Redesigning a minibinder for a Nocardia tail assembly chaperone

The target was a tail assembly chaperone from Nocardia: MTARRLSIKDFEEQALAALGQPPGYTLVLDDDAGEIHIPHPLLVADERLAEIEAVQTGSDLDRDTVTDPDTGAQHSIPATPAAIGGVAAEPTQVRLARAVLGRADHETFLAHGGKSAHVALAWEAMAAEVKAAAPKPSR

The minibinder started from this sequence: GGGSGGSFDPEEFMRDLEELEQLLQDLEDVDPEEDPRAFDEANVKFLKQRIKVLKKVKPSPKLEERLKEAEQYLKEAEERLAQ

The two are predicted to dock like this:
């Protein structure tokens, strides 16, 4: 039997169809300012997915190495949540929304009154639907 | 010996580190857009604990800069809470 051949796009469409899920959300900005797209987790490029996972685990945050003055033992402690790469870090949900949307779309979203928590909730809701929805044969 | 006040307690320092990690988790559980006051209250607790830890560790020029940063963020958070 010959292995199936699918384009990447065809595979993505079949995966979403099997889950019965759309390819994400489109947020229409007020006052004809355009649209912001929240991608479905299954459609996110590997680099962006890694960035999202780093925020979710806190591994994107800076840590300080400190030395106990009496024992000489070194410890890794959390930096201020506002310090990623030596620059003040934003709250987790803001960093998550930026990772999900990308920097440019996140800036546009915020400029039009968008709230980062809503992007975080949309992402988490789609991820939970993937986990809860067992794949089934579908058209 | 009979020393009091100022004696180092290695278990106390480890508890200070554990509390700092817990306060980070508490801070990350608060949505700043939904409840900005609760966020800043958690932020103040985290920053105070971070300052406490940074004052107990071996000093260095880098850590002195980190301490000044934490003190500035604490001042800003406390100013927001004061309205």
């Amino acid at each position: 039997m010959t292995a199936r051949r699918l384009s990447i796009k065809d595979f993505e469409e079949q995966a979403l169809a099997a889950l019965g899920q759309p390819p994400g959300y489109t947020l229409v900005l007020d006052d004809d300012a355009g649209e912001i797209h929240i991608p479905h987790p299954l459609l996110v490029a590997d680099e962006r997915l890694a960035e999202i996972e780093a925020v979710q685990t806190g591994s994107d945050l800076d840590r300080d190495t400190v030395t106990d003055p009496d024992t000489g033992a070194q410890h890794s402690i959390p930096a201020t949540p506002a310090a990623i790469g030596g620059v003040a870090a934003e709250p987790t949900q803001v960093r998550l929304a930026r990772a999900v949307l990308g920097r440019a779309d996140h800036e546009t979203f915020l400029a039009h009154g968008g709230k980062s928590a809503h992007v975080a909730l949309a992402w988490e809701a789609m991820a939970a639907e993937v986990k809860a929805a067992a794949p089934k044969p579908s058209r | 010996g009979g020393g009091s006040g100022g004696s180092f307690d290695p278990e106390e320092f480890m508890r200070d580190l554990e509390e700092l990690e817990q306060l980070l988790q508490d801070l990350e559980d608060v949505d700043p857009e939904e409840d900005p006051r609760a966020f800043d209250e958690a932020n103040v607790k985290f920053l105070k604990q971070r300052i406490k830890v940074l004052k107990k560790v071996k000093p260095s020029p880098k850590l002195e800069e980190r301490l000044k940063e934490a003190e500035q963020y604490l001042k800003e958070a406390e100013e927001r809470l004061a309205q």

All structures and outcomes described here were computed rather than measured, and real binding may differ.

The first mutant carried L20M and was predicted to underperform the starting design in binding the target. The replacement put a more flexible hydrophobic side chain in the binder's first helix. Neither version could be placed reliably on the target, so no contacts explained the drop. The starting design remained the incumbent, the best design so far.

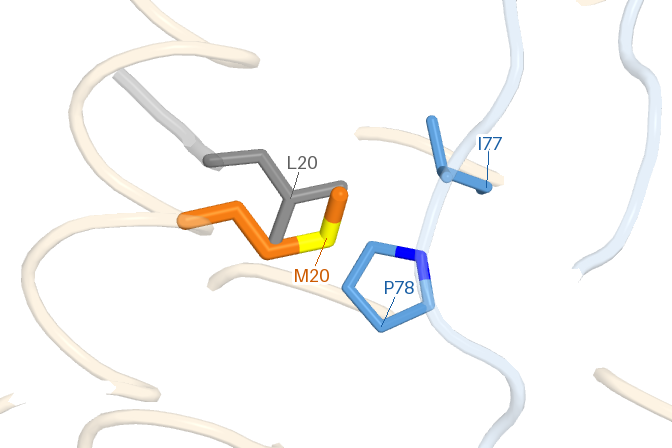
L20M near target Ile77 and Pro78, with the old side chain in gray, the new one in orange and target residues in blue. Each close-up shows one of several predicted models, with close polar atoms joined by dashes; the description keeps to bonds found in a majority of the models.

With Y73E, predicted binding stayed about as before. An aromatic ring in the binder's third helix gave way to a negative charge, but the way the proteins met remained uncertain, and the tyrosine was retained.

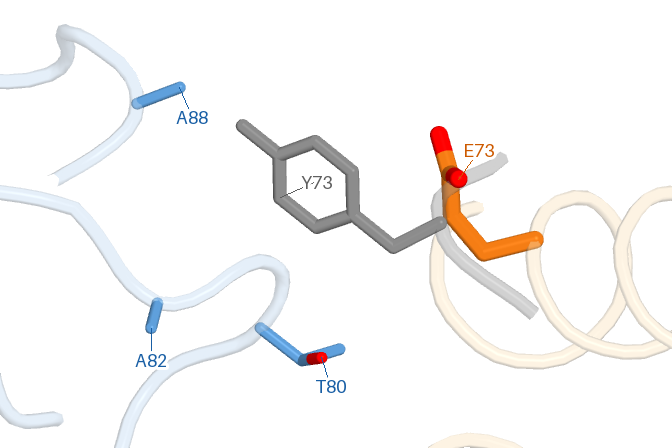
Y73E with target Thr80, Ala82 and Ala88.

The L63F mutant, set against the incumbent, was a weaker predicted binder. Phenylalanine added bulk to the third helix, though without a dependable model of either complex the loss could not be traced to a contact.

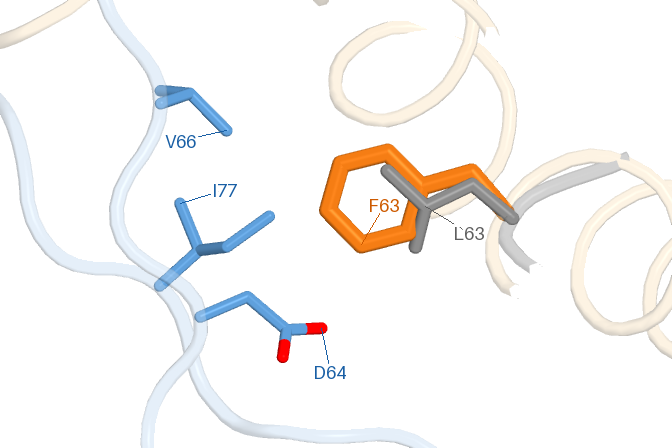
L63F near target Asp64, Val66 and Ile77, with the old binder laid onto the new pose.

Introduced into a binder loop, E33I left the expected affinity about the same. Trading an acid for a branched hydrophobic side chain did not settle the binder on the target, and the replacement was dropped.

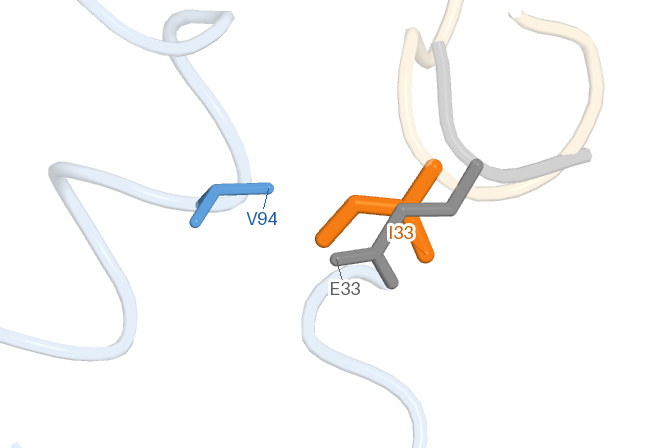
E33I with target Val94.

The binder carrying R66D+E69P was predicted to underperform the incumbent. One replacement reversed a charge in the third helix, and the other added proline, which tends to disrupt helices. Either could have hurt, but they were not tried separately and there was no reliable interface to inspect.

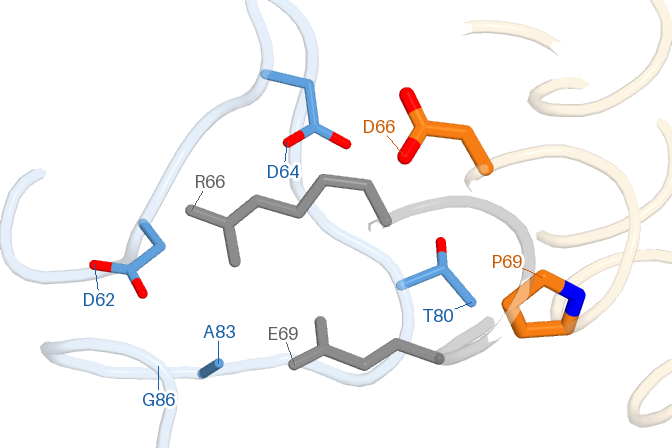
R66D+E69P with target Asp62, Asp64 and Thr80.

After L54D+K58L, computed binding was essentially unchanged. The binder gained an acid in its second helix and lost a positive charge in the following loop. Its position on the target was still unresolved, and neither replacement was kept.

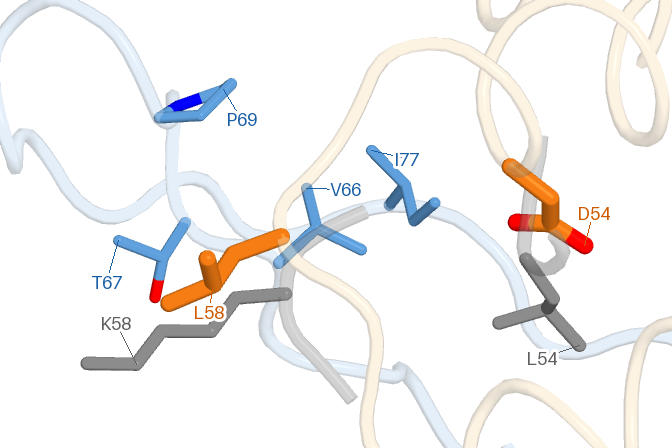
L54D+K58L with target Val66, Thr67, Pro69 and Ile77.

The K56R mutant was modelled as roughly equivalent to the incumbent. This conservative replacement preserved a positive charge in the second helix and produced no convincing binding arrangement, so the starting design stayed in place.

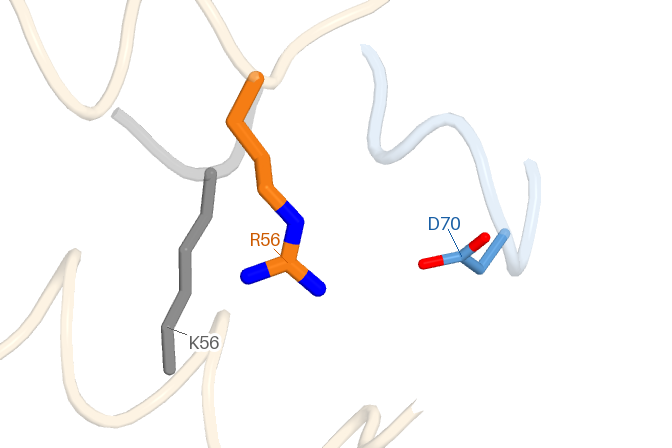
K56R with target Asp70.

Introduced into the first helix, E28M greatly improved the predicted affinity, and the binder now took up a well-defined position. Its Met28 packed against target Leu61 and Ala82, both in loops, while its backbone hydrogen bonded with target Thr92, including a link from backbone to backbone.

Methionine is flexible and nonpolar, so it plausibly suited a hydrophobic patch where burying a charged glutamate would be costly. Backbone hydrogen bonds do not require methionine as such, but a side chain that fits may bring the backbone into range. This mutant became the incumbent.

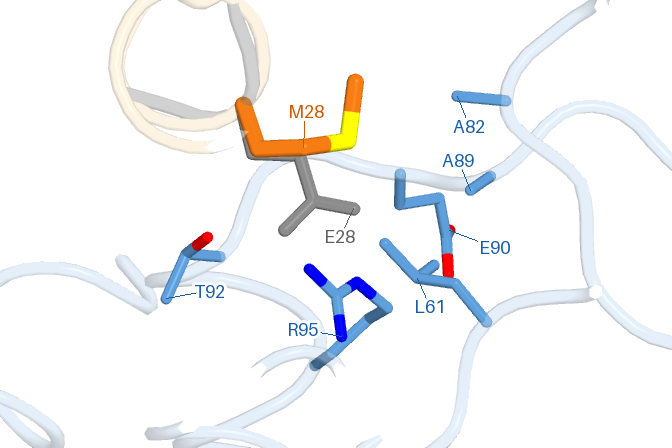
E28M near target Leu61, Ala82 and Thr92, with the old binder laid onto the new pose.

The binder carrying F8V matched the new incumbent in predicted binding. Its loop residue Phe8 had rested against target Asp68, Pro69 and Asp70, whereas the smaller valine found no lasting partner. Binder Phe13 meanwhile picked up contact with Asp68. Either that compensated or the original packing mattered little. Phe8 was retained.

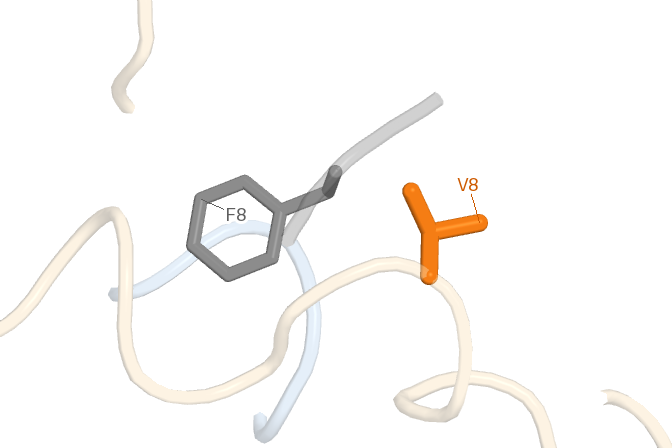
F8V, with the old binder laid onto the new pose and no target residue near enough to draw.

Owing to E21D+L24M, the modelled complex strengthened. In the binder's first helix, the shorter Asp21 preserved the glutamate's salt bridge to target Arg63 and its packing against Pro78. Binder Met24 kept the leucine's contacts with target Leu61 and Pro78 and also reached Ala82. Elsewhere, binder Phe8 lost touch with target Asp68, and binder Arg50 lost a hydrogen bond to target Thr80.

Fuller coverage of the hydrophobic patch was a plausible reason for the gain, but neither replacement was tested alone, so neither could take the credit. Both were carried forward.

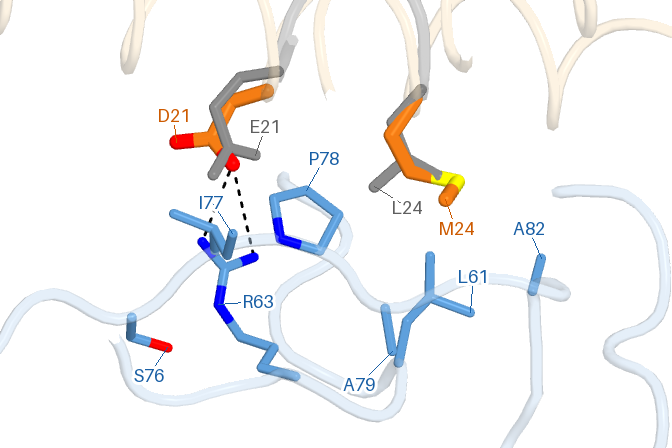
E21D+L24M with target Leu61, Arg63, Pro78 and Ala82.

The F13A+D29L mutant, set against the incumbent, was a weaker predicted binder. Alanine gave up the packing of binder Phe13 against target His75, and neighbouring Met14 lost its contact with that histidine too. Further along the helix, Leu29 settled against target Thr92, which Asp29 had only grazed. Binder Phe8 and Met28 also gained contacts with target Asp68 and Ala89, respectively. Uncovering His75 may have outweighed these additions, although the paired replacements left the cause open. Both were discarded.

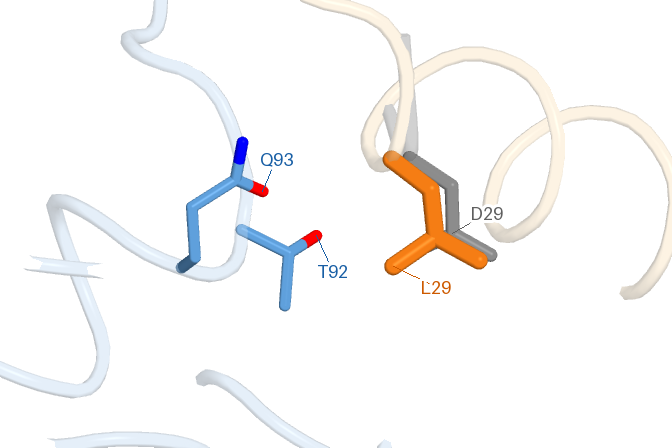
D29L with target Thr92 and Gln93.

Introduced into the second helix, R50L roughly conserved the expected affinity. Binder Arg50 had formed a salt bridge with target Asp64, hydrogen bonded to the backbone of Pro78 and lain against Ala79 and Thr80. Leucine kept only the Thr80 packing. Binder Met14, Asp21 and Leu47 also lost their respective contacts with target His75, Pro78 and Thr80.

The contacts did not explain so small an effect, though exposed polar interactions often contribute little because water competes for the same groups. The incumbent kept its arginine.

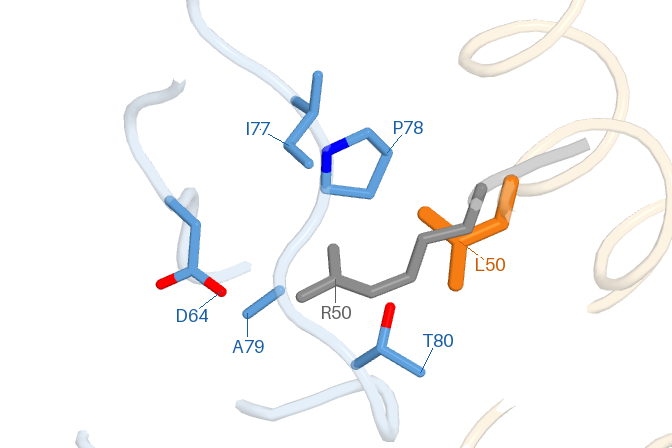
R50L with target Asp64, Pro78, Ala79 and Thr80.

The binder carrying P10N+V57Q was predicted to match the incumbent. Its Asn10 made a backbone hydrogen bond to target Asp70, which proline had scarcely reached. Its Gln57 kept the valine's packing against target Val66, added Thr67 and hydrogen bonded to that threonine's backbone.

However, binder Asp9 came close to the like charge of target Asp70, binder Phe8 left target Pro69 and Asp70, and binder Phe13 moved from target His75 to Thr67 and Asp68. Gains and losses may have cancelled, and the pair was not kept.

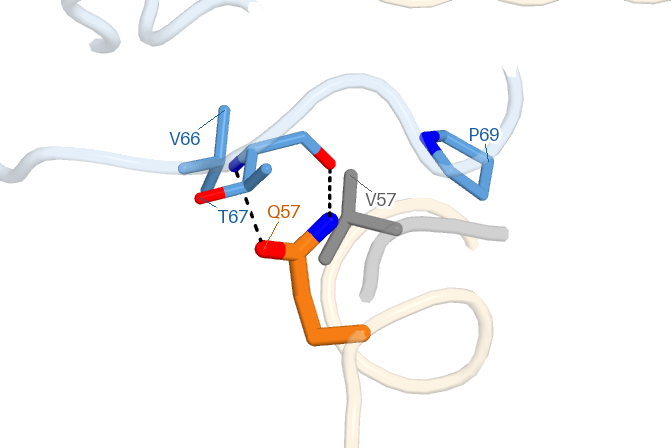
V57Q with target Val66, Thr67 and Pro69.

With F46Y, the predicted complex strengthened. In the binder's second helix, Phe46 had packed against target Pro78. Tyrosine preserved that contact while also packing against target Thr80 and hydrogen bonding to it. Binder Arg50 regained its own hydrogen bond to Thr80, although binder Met14, Asp21 and Leu47 lost their respective packing against target His75, Pro78 and Thr80.

Tyrosine probably suited this loop because it offered both a ring for the proline and a hydroxyl for the threonine. This mutant became the incumbent.

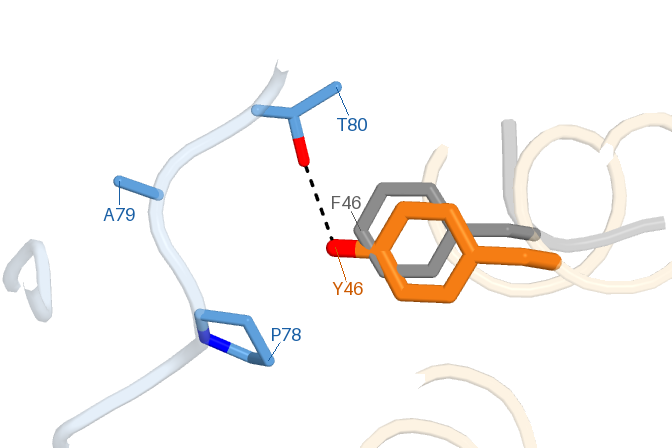
F46Y with target Pro78, Ala79 and Thr80.

The P10I+Y73M mutant was computed to bind about as well as the incumbent. Binder Ile10 brushed target Asp68 and His75 instead of Asp70, while Met73 covered target Thr80 and Pro81 just as tyrosine had, suggesting that an aromatic ring was not essential there. Binder Lys58 gained contact with target Pro69, and binder Tyr46 lost contact with target Pro78. Neither replacement was adopted.

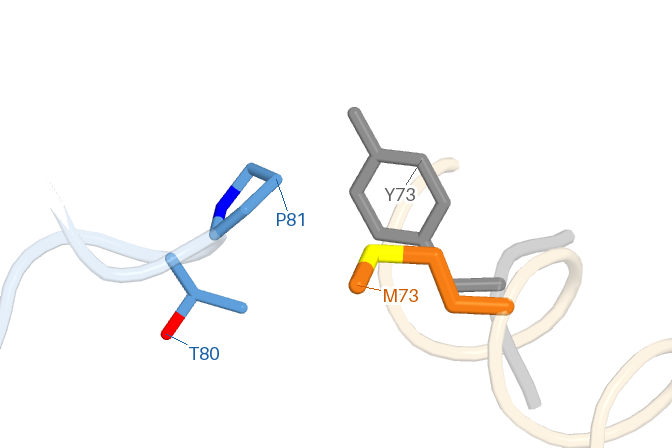
Y73M with target Thr80 and Pro81.

Introduced into the incumbent, M28H severely compromised the predicted affinity. Binder Met28 had been packing against target Ala82 and hydrogen bonding through its backbone to Thr92, but with histidine the binder could no longer be placed reliably. A rigid, polar ring presumably fitted this patch poorly. Glutamate had also left the complex unresolved, so both results pointed to a preference for a flexible, nonpolar side chain. Met28 stayed.

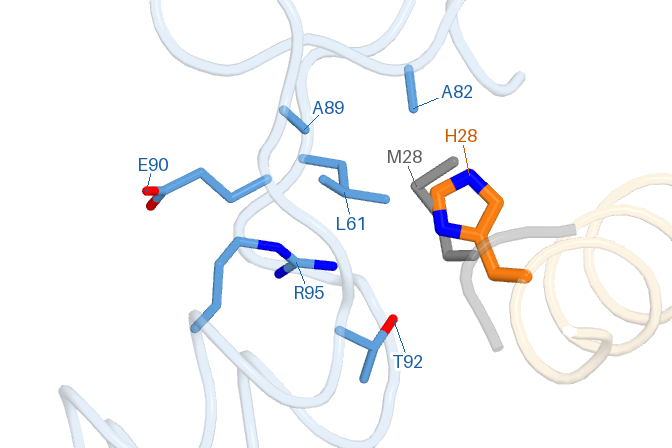
M28H with target Leu61, Ala82 and Thr92.

The binder carrying D21Q+Y46I was predicted to underperform the incumbent by a wide margin, and it had no well-defined position on the target. Glutamine lacked the charge that had paired binder Asp21 with target Arg63. Isoleucine lacked the ring and hydroxyl that binder Tyr46 had presented to target Pro78 and Thr80. Either loss, or both, could have been responsible, and the pair was rejected.

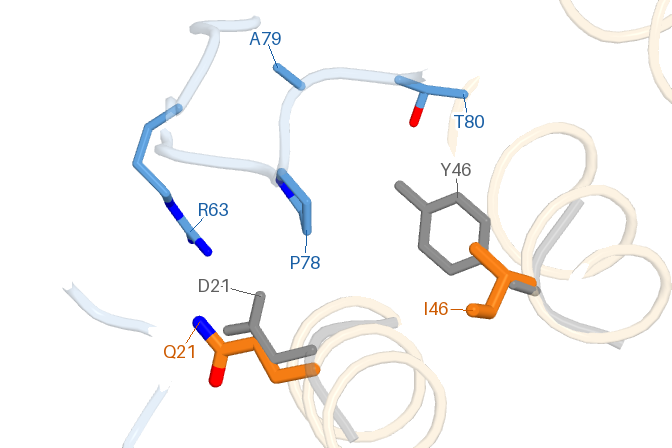
D21Q+Y46I near target Arg63, Pro78 and Thr80, with the mutant laid onto the earlier design's pose.

After K58R, the modelled complex held about as well as before. Like lysine, arginine in this binder loop lay against target Thr67 and made a hydrogen bond to it from backbone to backbone. That bond did not involve the side chain, which probably helped make the exchange neutral. Lys58 was retained.

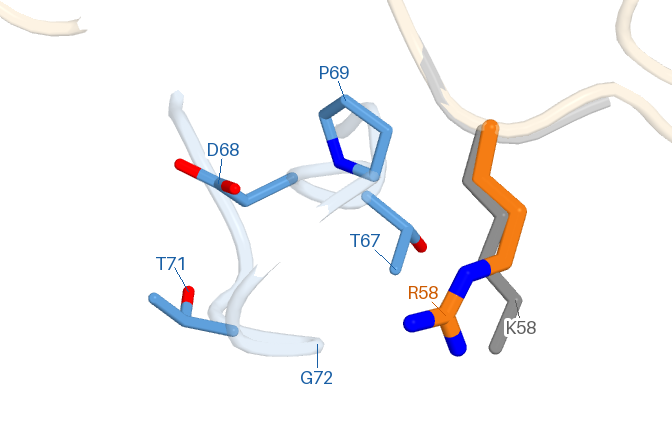
K58R with target Thr67, Asp68 and Pro69.

The best design overall carried E21D+L24M+E28M+F46Y. It had a confidently modelled interface and was predicted to bind far better than the starting design.

Its sequence was: GGGSGGSFDPEEFMRDLEELDQLMQDLMDVDPEEDPRAFDEANVKYLKQRIKVLKKVKPSPKLEERLKEAEQYLKEAEERLAQ

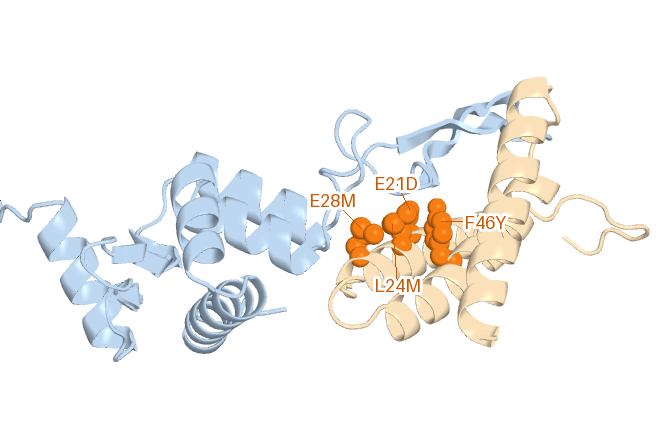
The final complex, with the target in pale blue, the binder in pale orange and the side chains changed from the start as orange spheres.

Against this target, the predictions favored hydrophobic coverage of the loop residues Leu61, Pro78 and Ala82, with polar partners nearby. The clearest preference was for flexible, nonpolar methionine at binder position 28, with its backbone bonded to target Thr92. At binder position 46 they favored tyrosine, an aromatic side chain able to hydrogen bond to target Thr80. They also favored methionine at binder position 24 and an acid at position 21 facing target Arg63, though that evidence came only from paired replacements.

Around this centre, binder Phe13 and Leu17 covered target His75, binder Leu20 lay against target Ile77 and Pro78, and binder Arg66 paired with target Asp64. Keeping these hydrophobic side chains and that positive charge would be consistent with the modelled interface, although their individual contributions to it were not established. Binder positions 8, 10, 50, 57, 58 and 73 accepted the replacements tried with little predicted change, even when contacts came or went.

The predictions argued most strongly against glutamate or histidine at binder position 28, and against removing the acid at 21 together with the aromatic ring at 46. They also disfavored F13A+D29L and, in the starting design, L20M, L63F and R66D+E69P.